User: What is the target, and where does the binder sit?

Reply: The target is bS20, a protein of the bacterial small ribosomal subunit. The binder, a nanobody, sits on a mostly helical surface that mixes positively charged and hydrophobic side chains. All structures and binding changes here are computational predictions, not observations.

User: Here are the sequences, numbered sequentially along each chain rather than by an antibody scheme.

Target: MANIKQQIKRNKTNEKARKRNASKKSAFRTAIKKVKLAVAANDLANAELLLKEAFRLIDKSVSDGVQHQNTAARRKSQLSTLVNTLK

Starting binder: EVQLVESGGGVVQPGGSLRLSCAASGFISDFGIMYWYRQAAGIERELIASIKYTGGIYYVDSVKGRFTISRDNSENTMYLQMNSLRAEDTGLYYCAAFNISSDFLDIDDYWGQGTLVTVSS

Backbone model:
């Protein structure tokens, strides 16, 4: 009985943490994909606006511990290069 | 699962021409951006050309006027026509693609294994 109650509490806590981390990863991944979609559509003005938001969310993802600093730097550089292909 | 396979690399004299192909297995119609990258020995991979599904084309300055990127959706293939080749064009050439599919969390590009181009006298 006590082991089952402890298991249920642990499972709920683990699922809550998993959902928060997935939501945080979804935020910066969504921002990255929005930039790439704007570049694919040849929409420079929108791509530049979305690039600023993507940078903010990528930096937040490092602060939140859901992305490594080196990966974040490479992704920011890649996005900048892609937006610059429209100029 | 999409795979990209480059072909058409080889050894060519300066001033010569090569045509690289990037064949996609699976579903090329969803590629919003396709790219050619080049990597010379000891140098980081460099974006040299891209083509957007909307028709927008980019070339890095060092290849403008010599290289032509194109895509043929009916053959599921992207091409790079390389003319007036120079020794500094020697390197490993990669194709890559961004899939615009509905999975909003799929942000990684697909990459080929590369095809070697050697320009030597």
């Amino acid at each position: 009985m006590a082991n089952i109650k402890q298991q249920i509490k642990r499972n709920k806590t683990n699922e809550k943490a998993r959902k928060r981390n997935a939501s945080k990863k979804s935020a910066f991944r969504t921002a990255i994909k929005k930039v790439k979609l704007a570049v694919a559509a040849n929409d420079l003005a929108n791509a530049e606006l979305l690039l600023k938001e993507a940078f903010r969310l990528i930096d937040k993802s490092v602060s939140d511990g859901v992305q490594h600093q080196n990966t974040a730097a490479r992704r920011k550089s890649q996005l900048s290069t892609l937006v610059n292909t429209l100029k | 699962e999409v795979q990209l396979v480059e072909s058409g690399g080889g050894v060519v004299q300066p001033g010569g021409s090569l045509r690289l192909s990037c064949a996609a297995s699976g579903f090329i119609s969803d590629f919003g951006i396709m790219y050619w990258y080049r990597q010379a020995a000891g140098i980081e991979r460099e974006l040299i050309a891209s083509i957007k599904y909307t028709g927008g084309i980019y070339y890095v300055d060092s290849v403008k006027g010599r290289f032509t990127i194109s895509r043929d959706n009916s053959e599921n293939t992207m091409y790079l026509q390389m003319n007036s080749l120079r020794a500094e064009d020697t390197g490993l050439y990669y194709c890559a693609a961004f899939n615009i599919s509905s999975d909003f969390l799929d942000i990684d590009d697909y990459w080929g294994q590369g095809t070697l181009v050697t320009v030597s006298s």

What happens with binder swaps Ser50 to Tyr, Lys52 to Tyr, Gly56 to Ser and Ile100 to Lys?

Reply: Lys52 touches target Val39 and Leu86 and hydrogen-bonds to Thr85, while Ile100 meets target Leu37. Ser50 and Gly56 graze target Thr85 and Asn42, respectively. Predicted affinity falls. The binder docks differently, with Tyr50 on target Leu37, Tyr52 on Lys34, Lys100 making a backbone hydrogen bond with Ser26, and Ser56 free. The two tyrosines may not fit the original arrangement.

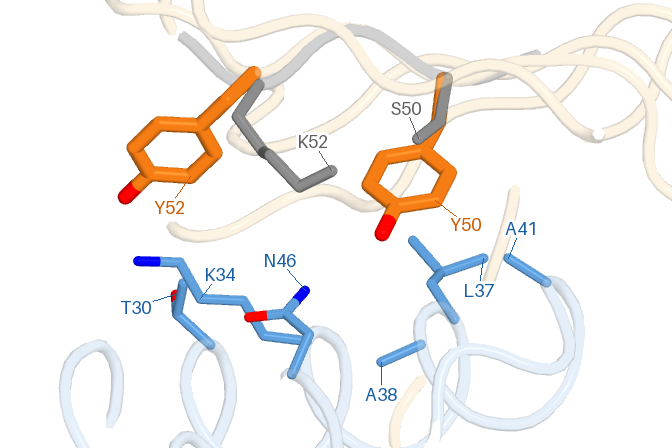
Lys52 to Tyr and Ser50 to Tyr near target Lys34 and Leu37, with the old binder overlaid on the new pose (old side chains gray, new orange, target blue). The close-ups each come from a single predicted structure, whose polar contacts are dashed; only those that persist from model to model count as bonds in the text.

User: What about Tyr53 to Arg?

Reply: Tyr53, in the CDR2 loop, rests on target Ala40. Predicted affinity is essentially unchanged, and the starting design stays. Arg53 finds no lasting partner, and binder Lys52 and Thr54 lose hydrogen bonds, so the contacts do not explain this tolerance.

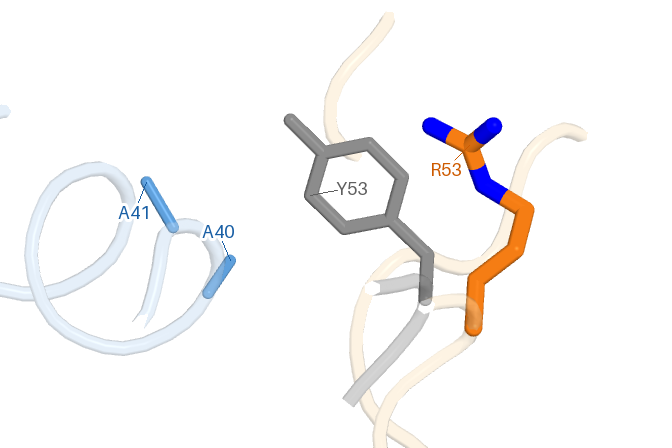
Tyr53 to Arg beside target Ala40 and Ala41.

User: And Ile33 to Leu, Gly56 to Arg, Phe98 to Asp and Phe104 to Ser?

Reply: Ile33 touches target Val39 and Ala40, and Gly56 grazes Asn42. In CDR3, Phe98 covers target Lys33, Lys36 and Leu37, while Phe104 covers Thr30, Lys33 and Lys34. Predicted affinity falls sharply. No reliable binding arrangement emerges, plausibly because two aromatic rings are stripped from the helix.

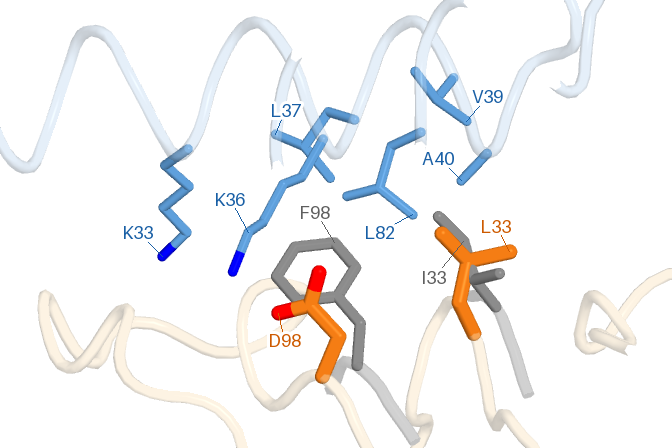
Phe98 to Asp and Ile33 to Leu near target Lys36, Leu37 and Val39.

User: How do Gly32 to Gln, Tyr53 to Lys, Tyr58 to Asn and Asp109 to Glu fare?

Reply: Gly32 skims target Ala40, Tyr53 rests on it, and Tyr58 lies against target Thr85. Asp109 forms a salt bridge with target Lys36 and a hydrogen bond with Gln78. The set is predicted to be very harmful. The binder's placement becomes uncertain, and no single swap can be blamed.

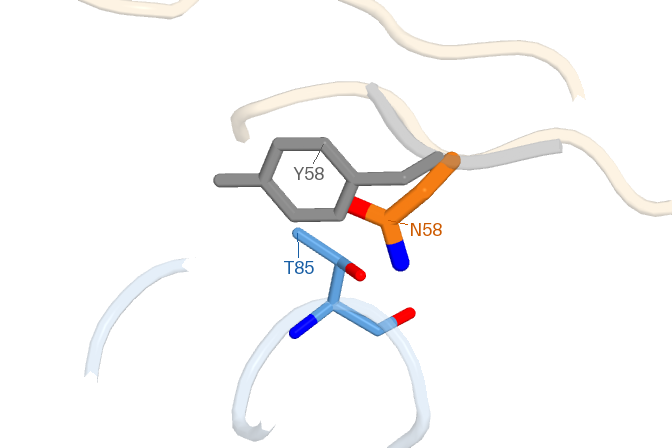
Tyr58 to Asn by target Thr85, overlaid on the earlier pose.

User: What does Tyr35 to Phe do?

Reply: Tyr35, in CDR1, leans on target Leu82. Predicted affinity falls steeply, and no trustworthy pose remains. Only a hydroxyl is removed, so that group seems important, although the contact with leucine does not explain why.

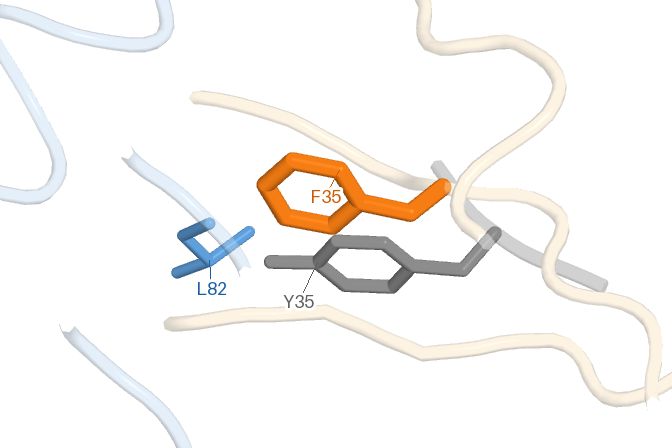
Tyr35 to Phe next to target Leu82.

User: And Gly56 to Arg alone?

Reply: Gly56, in CDR2, only brushes target Asn42. Predicted affinity rises, making this the best design so far and the base for further swaps. Arg56 lies against target Asn42 and Leu86, hydrogen-bonding to the former and to the latter's backbone. Its long reach probably outweighs the contacts that binder Lys52 and Thr54 give up. The earlier mutant containing Arg56 hid this benefit.

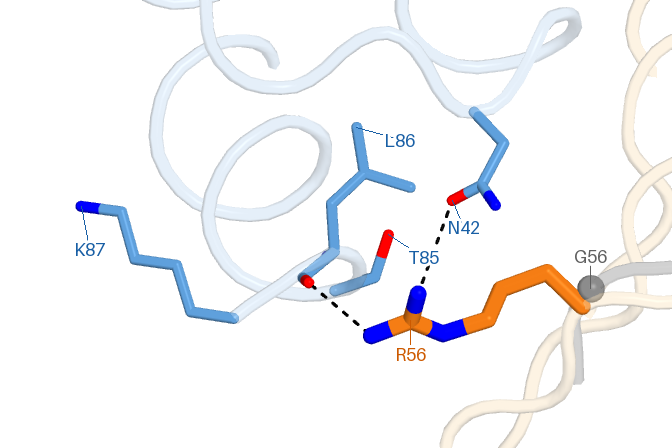
Gly56 to Arg near target Asn42 and Leu86.

User: What comes of Tyr58 to Asn with Ile107 to Leu?

Reply: Tyr58 touches target Thr85. Ile107, in CDR3, nestles among target Arg29, Ile32 and Lys33, and its backbone hydrogen-bonds to Lys36. The pair is predicted to be strongly harmful. Asn58 still touches Thr85 and bonds to its backbone, but Leu107 merely grazes Lys33, and Arg56 loses its bond to target Asn42. Leucine's different branching may fit poorly, though the lost ring could also matter.

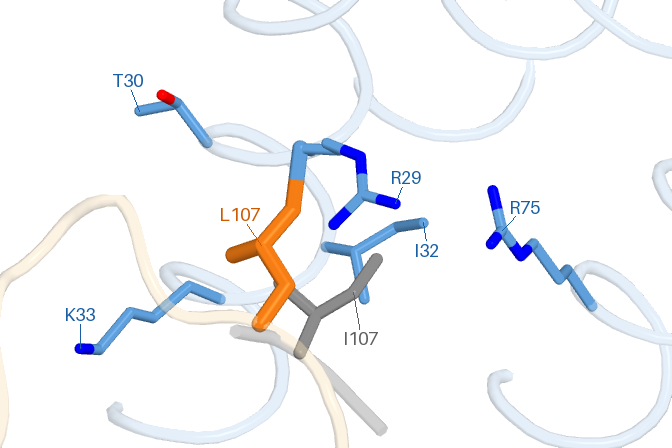
Ile107 to Leu among target Arg29, Ile32 and Lys33.

User: How about Phe98 to Ile and Asp108 to Thr?

Reply: Phe98 spans target Lys33, Lys36 and Leu37, and Asp108 forms a salt bridge with target Arg75. There is a large fall in predicted affinity, with no dependable pose. Shrinking the hydrophobic contact and removing a charge pair could each contribute.

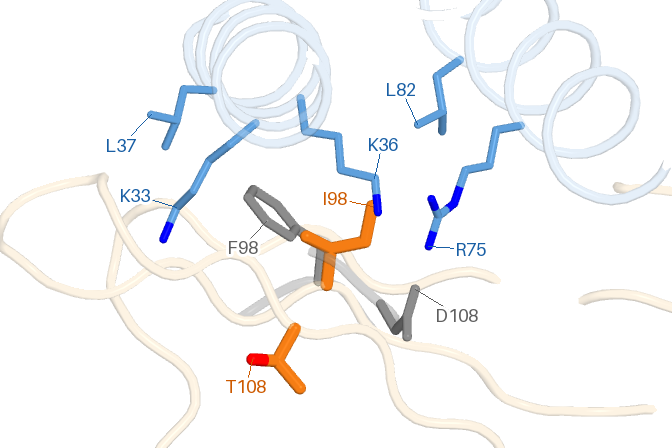
Phe98 to Ile and Asp108 to Thr near target Lys36, Leu37 and Arg75, overlaid on the earlier pose.

User: And Ile33 to Trp, Tyr35 to Lys, Lys52 to Trp and Ile107 to Tyr?

Reply: Ile33 and Lys52 share target Val39 and Ala40, with Lys52 also bonding to Thr85. Tyr35 meets target Leu82, and Ile107 sits by Ile32. Predicted affinity falls a long way. The binder cannot be placed reliably, perhaps because three bulky rings crowd the interface while a charge lands beside leucine.

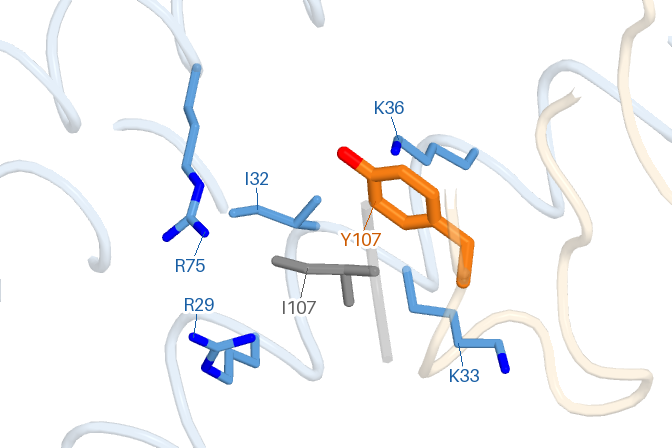
Ile107 to Tyr near target Arg29, Ile32 and Lys33, overlaid on the earlier pose.

User: What of Arg56 to Leu, Phe98 to His, Leu105 to Phe and Ile107 to Val?

Reply: Arg56 bonds to target Asn42 and Leu86, Leu105 contacts target Ser26 and Arg29, and Phe98 and Ile107 both touch target Lys33. This mutant's predicted affinity falls heavily, leaving its pose unresolved. Leucine cannot supply arginine's side-chain hydrogen bonds, and the other swaps may disturb the fit of CDR3.

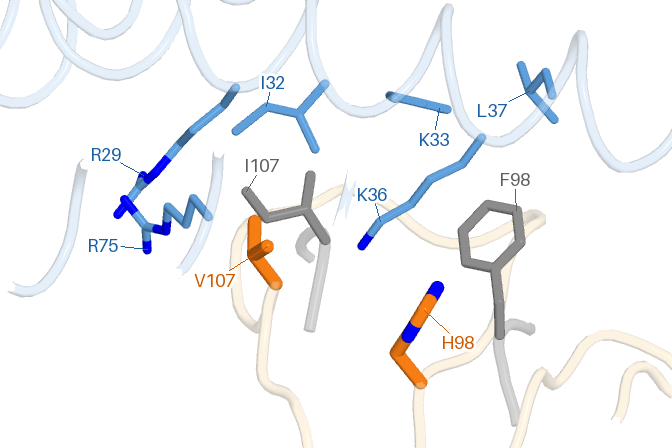
Ile107 to Val and Phe98 to His by target Ile32, Lys33 and Leu37.

User: What about Phe98 to Glu with Asp109 to Gln?

Reply: Both reach target Lys36, Phe98 through packing and Asp109 through a salt bridge. Together the swaps are predicted to be highly harmful. No clear docking results. A new acid near the lysines apparently cannot make up for losing both the ring and the existing charge pair.

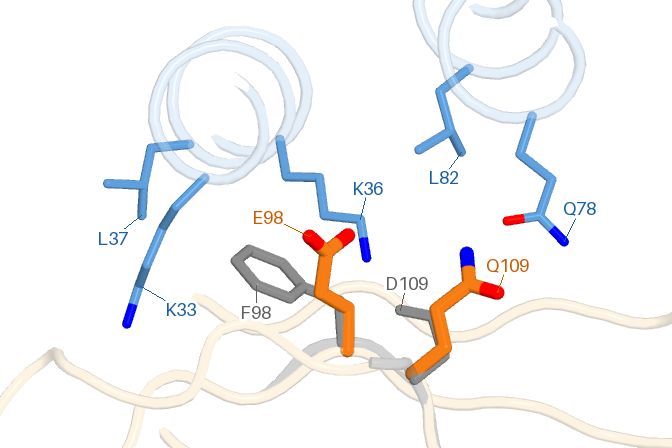
Phe98 to Glu and Asp109 to Gln near target Lys36 and Gln78, overlaid on the earlier pose.

User: And Tyr53 to Ile with Ser102 to Asp?

Reply: Tyr53 now touches target Ala40 and Ala41, while Ser102 hydrogen-bonds to target Lys33 through both backbone and side chain. The pair is predicted to be helpful, and both swaps carry forward. Ile53 keeps only Ala40, and Asp102 only the backbone bond, so the contacts do not explain the gain. Added negative charge may suit this basic helix.

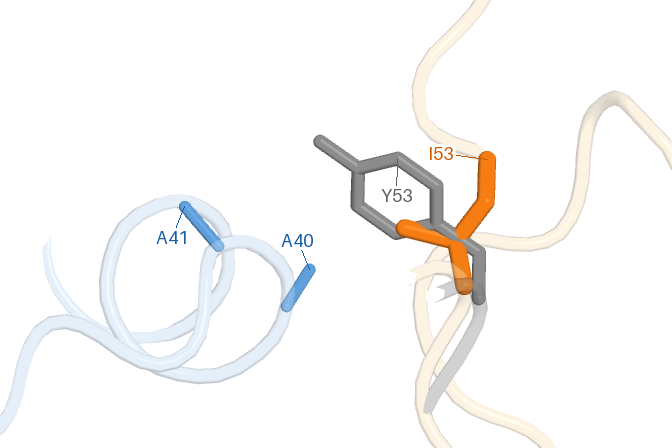
Tyr53 to Ile beside target Ala40 and Ala41.

User: How do Gly32 to Gln, Tyr58 to Asn, Phe98 to Asp and Phe104 to Ser turn out?

Reply: Gly32 skims target Ala40, Tyr58 meets Thr85, and the phenylalanines cover the target helix between Thr30 and Leu37. Predicted affinity falls greatly, and the pose is indeterminate. Trading three rings for small polar groups probably removes too much packing.

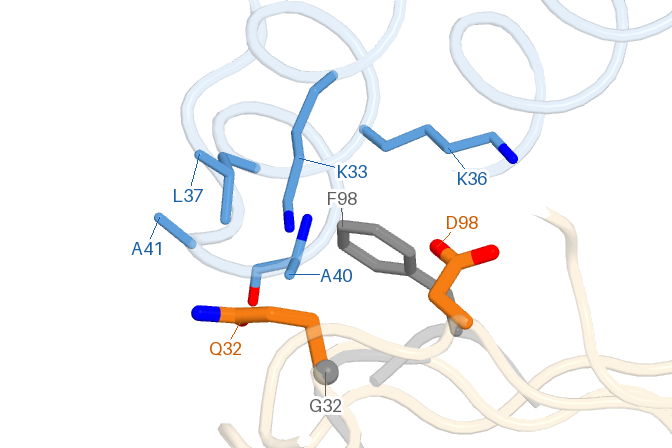
Phe98 to Asp and Gly32 to Gln near target Leu37 and Ala40, overlaid on the earlier pose.

User: What happens with Lys52 to Ala, Thr54 to Glu, Arg56 to Glu and Asn99 to Tyr?

Reply: Lys52 bonds to target Thr85, Thr54 touches Ala41 and Asn42, Arg56 bonds to Asn42 and Leu86, and Asn99 brushes target Lys33. The combination is predicted to be severely harmful. No convincing complex forms, possibly because CDR2 loses its hydrogen bonds. Adding acids is no general recipe, even against a basic target.

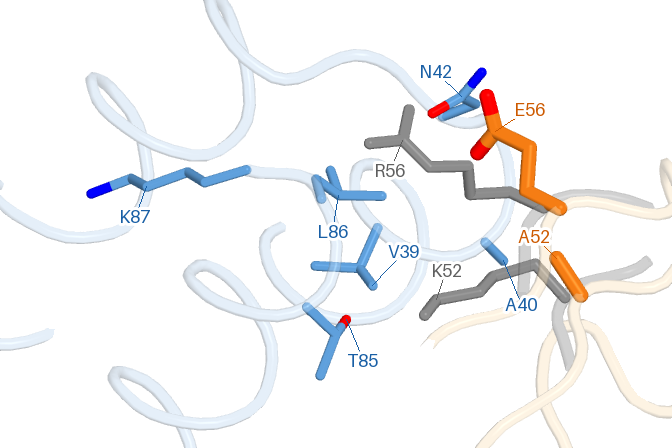
Arg56 to Glu and Lys52 to Ala near target Asn42, Thr85 and Leu86, overlaid on the earlier pose.

User: And Ile33 to Leu alone?

Reply: Ile33, in CDR1, presses on target Val39 and Ala40. Predicted affinity falls. Leu33 keeps both and adds target Lys36, but binder Lys52 and Ile53 lose Ala40, with Lys52 picking up target Leu86. The altered branching may displace these neighbors.

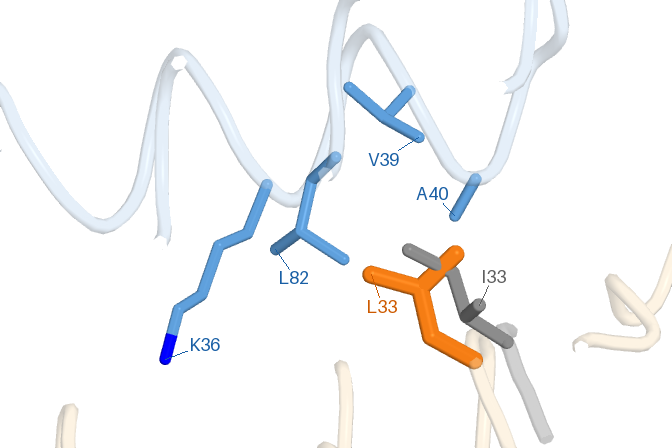
Ile33 to Leu among target Lys36, Val39 and Ala40.

User: What about Phe98 to Asp alone?

Reply: The ring lies across target Lys33, Lys36 and Leu37. The swap is predicted to be very harmful, with no credible pose. Lysine has a long hydrocarbon stem, so this patch probably needs nonpolar cover more than an opposite charge. This swap could account for much of the loss in earlier mutants carrying it.

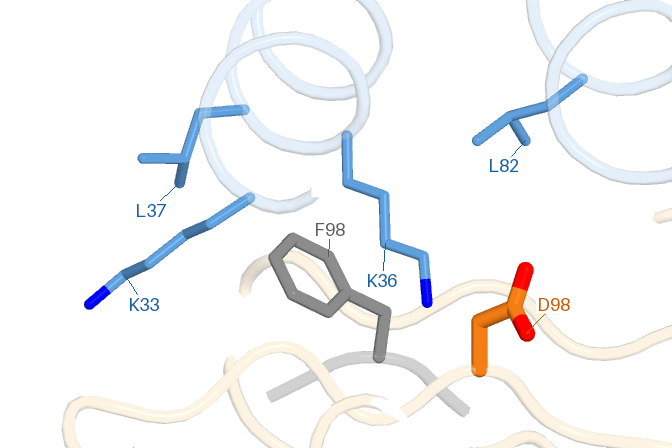
Phe98 to Asp against target Lys33, Lys36 and Leu37.

User: And Ser50 to Thr, Tyr58 to Trp, Ile100 to Leu and Asp106 to Glu?

Reply: Ser50 grazes target Thr85 and Tyr58 rests on it. Ile100 touches target Leu37, and Asp106 brushes Lys33. Predicted affinity rises, and all four join the best design so far. The partners stay the same, though Leu100 now only skims Leu37. Tryptophan may cover Thr85 more fully, but no swap is isolated.

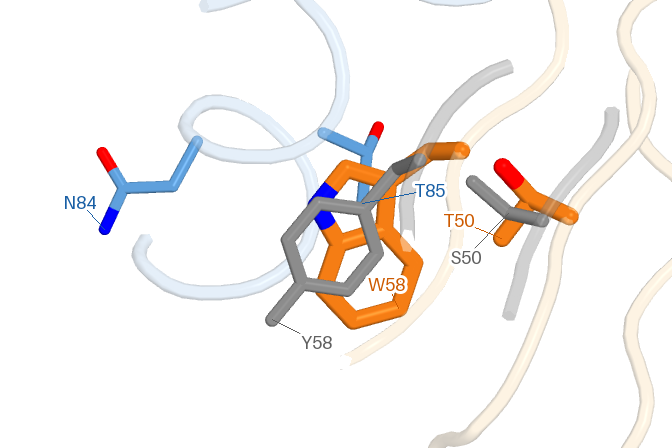
Tyr58 to Trp and Ser50 to Thr near target Asn84 and Thr85.

User: How about Lys52 to Gln, Trp58 to Ile, Phe98 to Asp and Ile107 to Leu?

Reply: Lys52 and Trp58 engage target Thr85, while Phe98 and Ile107 both contact target Lys33 and Lys36. Predicted affinity falls drastically, and the binder has no well-defined position. Asp98 is probably sufficient to explain this, given its effect alone.

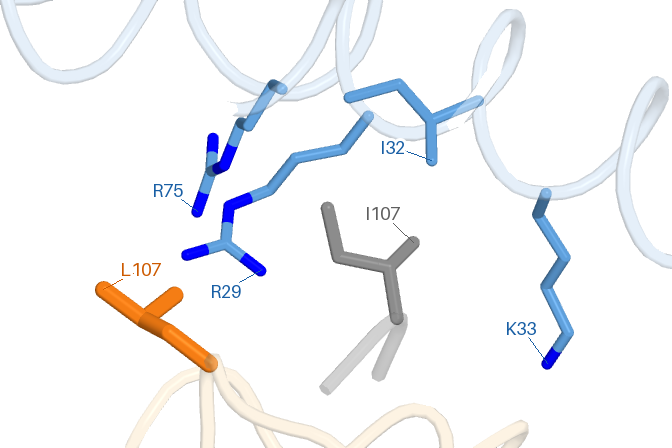
Ile107 to Leu near target Arg29, Ile32 and Lys33, overlaid on the earlier pose.

User: Which design is best overall?

Reply: It combines Ser50 to Thr, Tyr53 to Ile, Gly56 to Arg, Tyr58 to Trp, Ile100 to Leu, Ser102 to Asp and Asp106 to Glu. Its predicted affinity is far above the starting design's, and its interface is modelled with confidence.

Final binder: EVQLVESGGGVVQPGGSLRLSCAASGFISDFGIMYWYRQAAGIERELIATIKITGRIWYVDSVKGRFTISRDNSENTMYLQMNSLRAEDTGLYYCAAFNLSDDFLEIDDYWGQGTLVTVSS

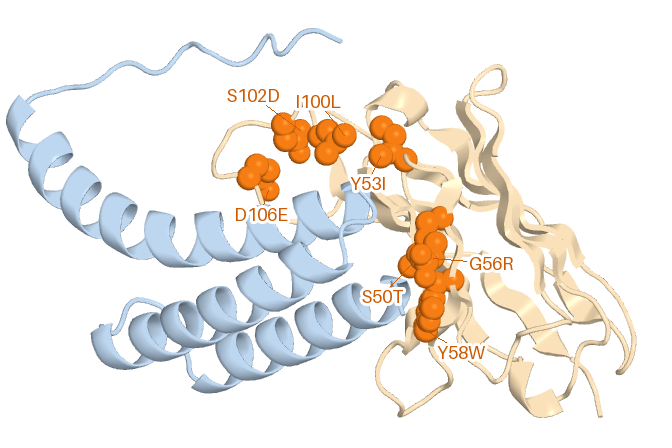
The final complex, with the target pale blue, the binder pale orange and the changed side chains as orange spheres.

User: So what does this target want from a binder?

Reply: The predictions favor hydrophobic cover along the target helix from Arg29 to Ala40, with an aromatic ring at binder position 98 and isoleucine at 33 and probably 107. They also favor keeping Tyr35, hydroxyl included, against target Leu82.

In CDR2, they favor Arg56 reaching target Asn42 and Leu86, while position 53 tolerates variety. Lys52 and an aromatic residue at 58 engage target Thr85, and in CDR3, Asp108 and Asp109 pair with target Arg75 and Lys36, though support for these four comes only from combined swaps.

The predictions argue against replacing Phe98 with an acid just because lysines are nearby, stripping several aromatic contacts at once, or assuming that a similar side chain will fit equally well.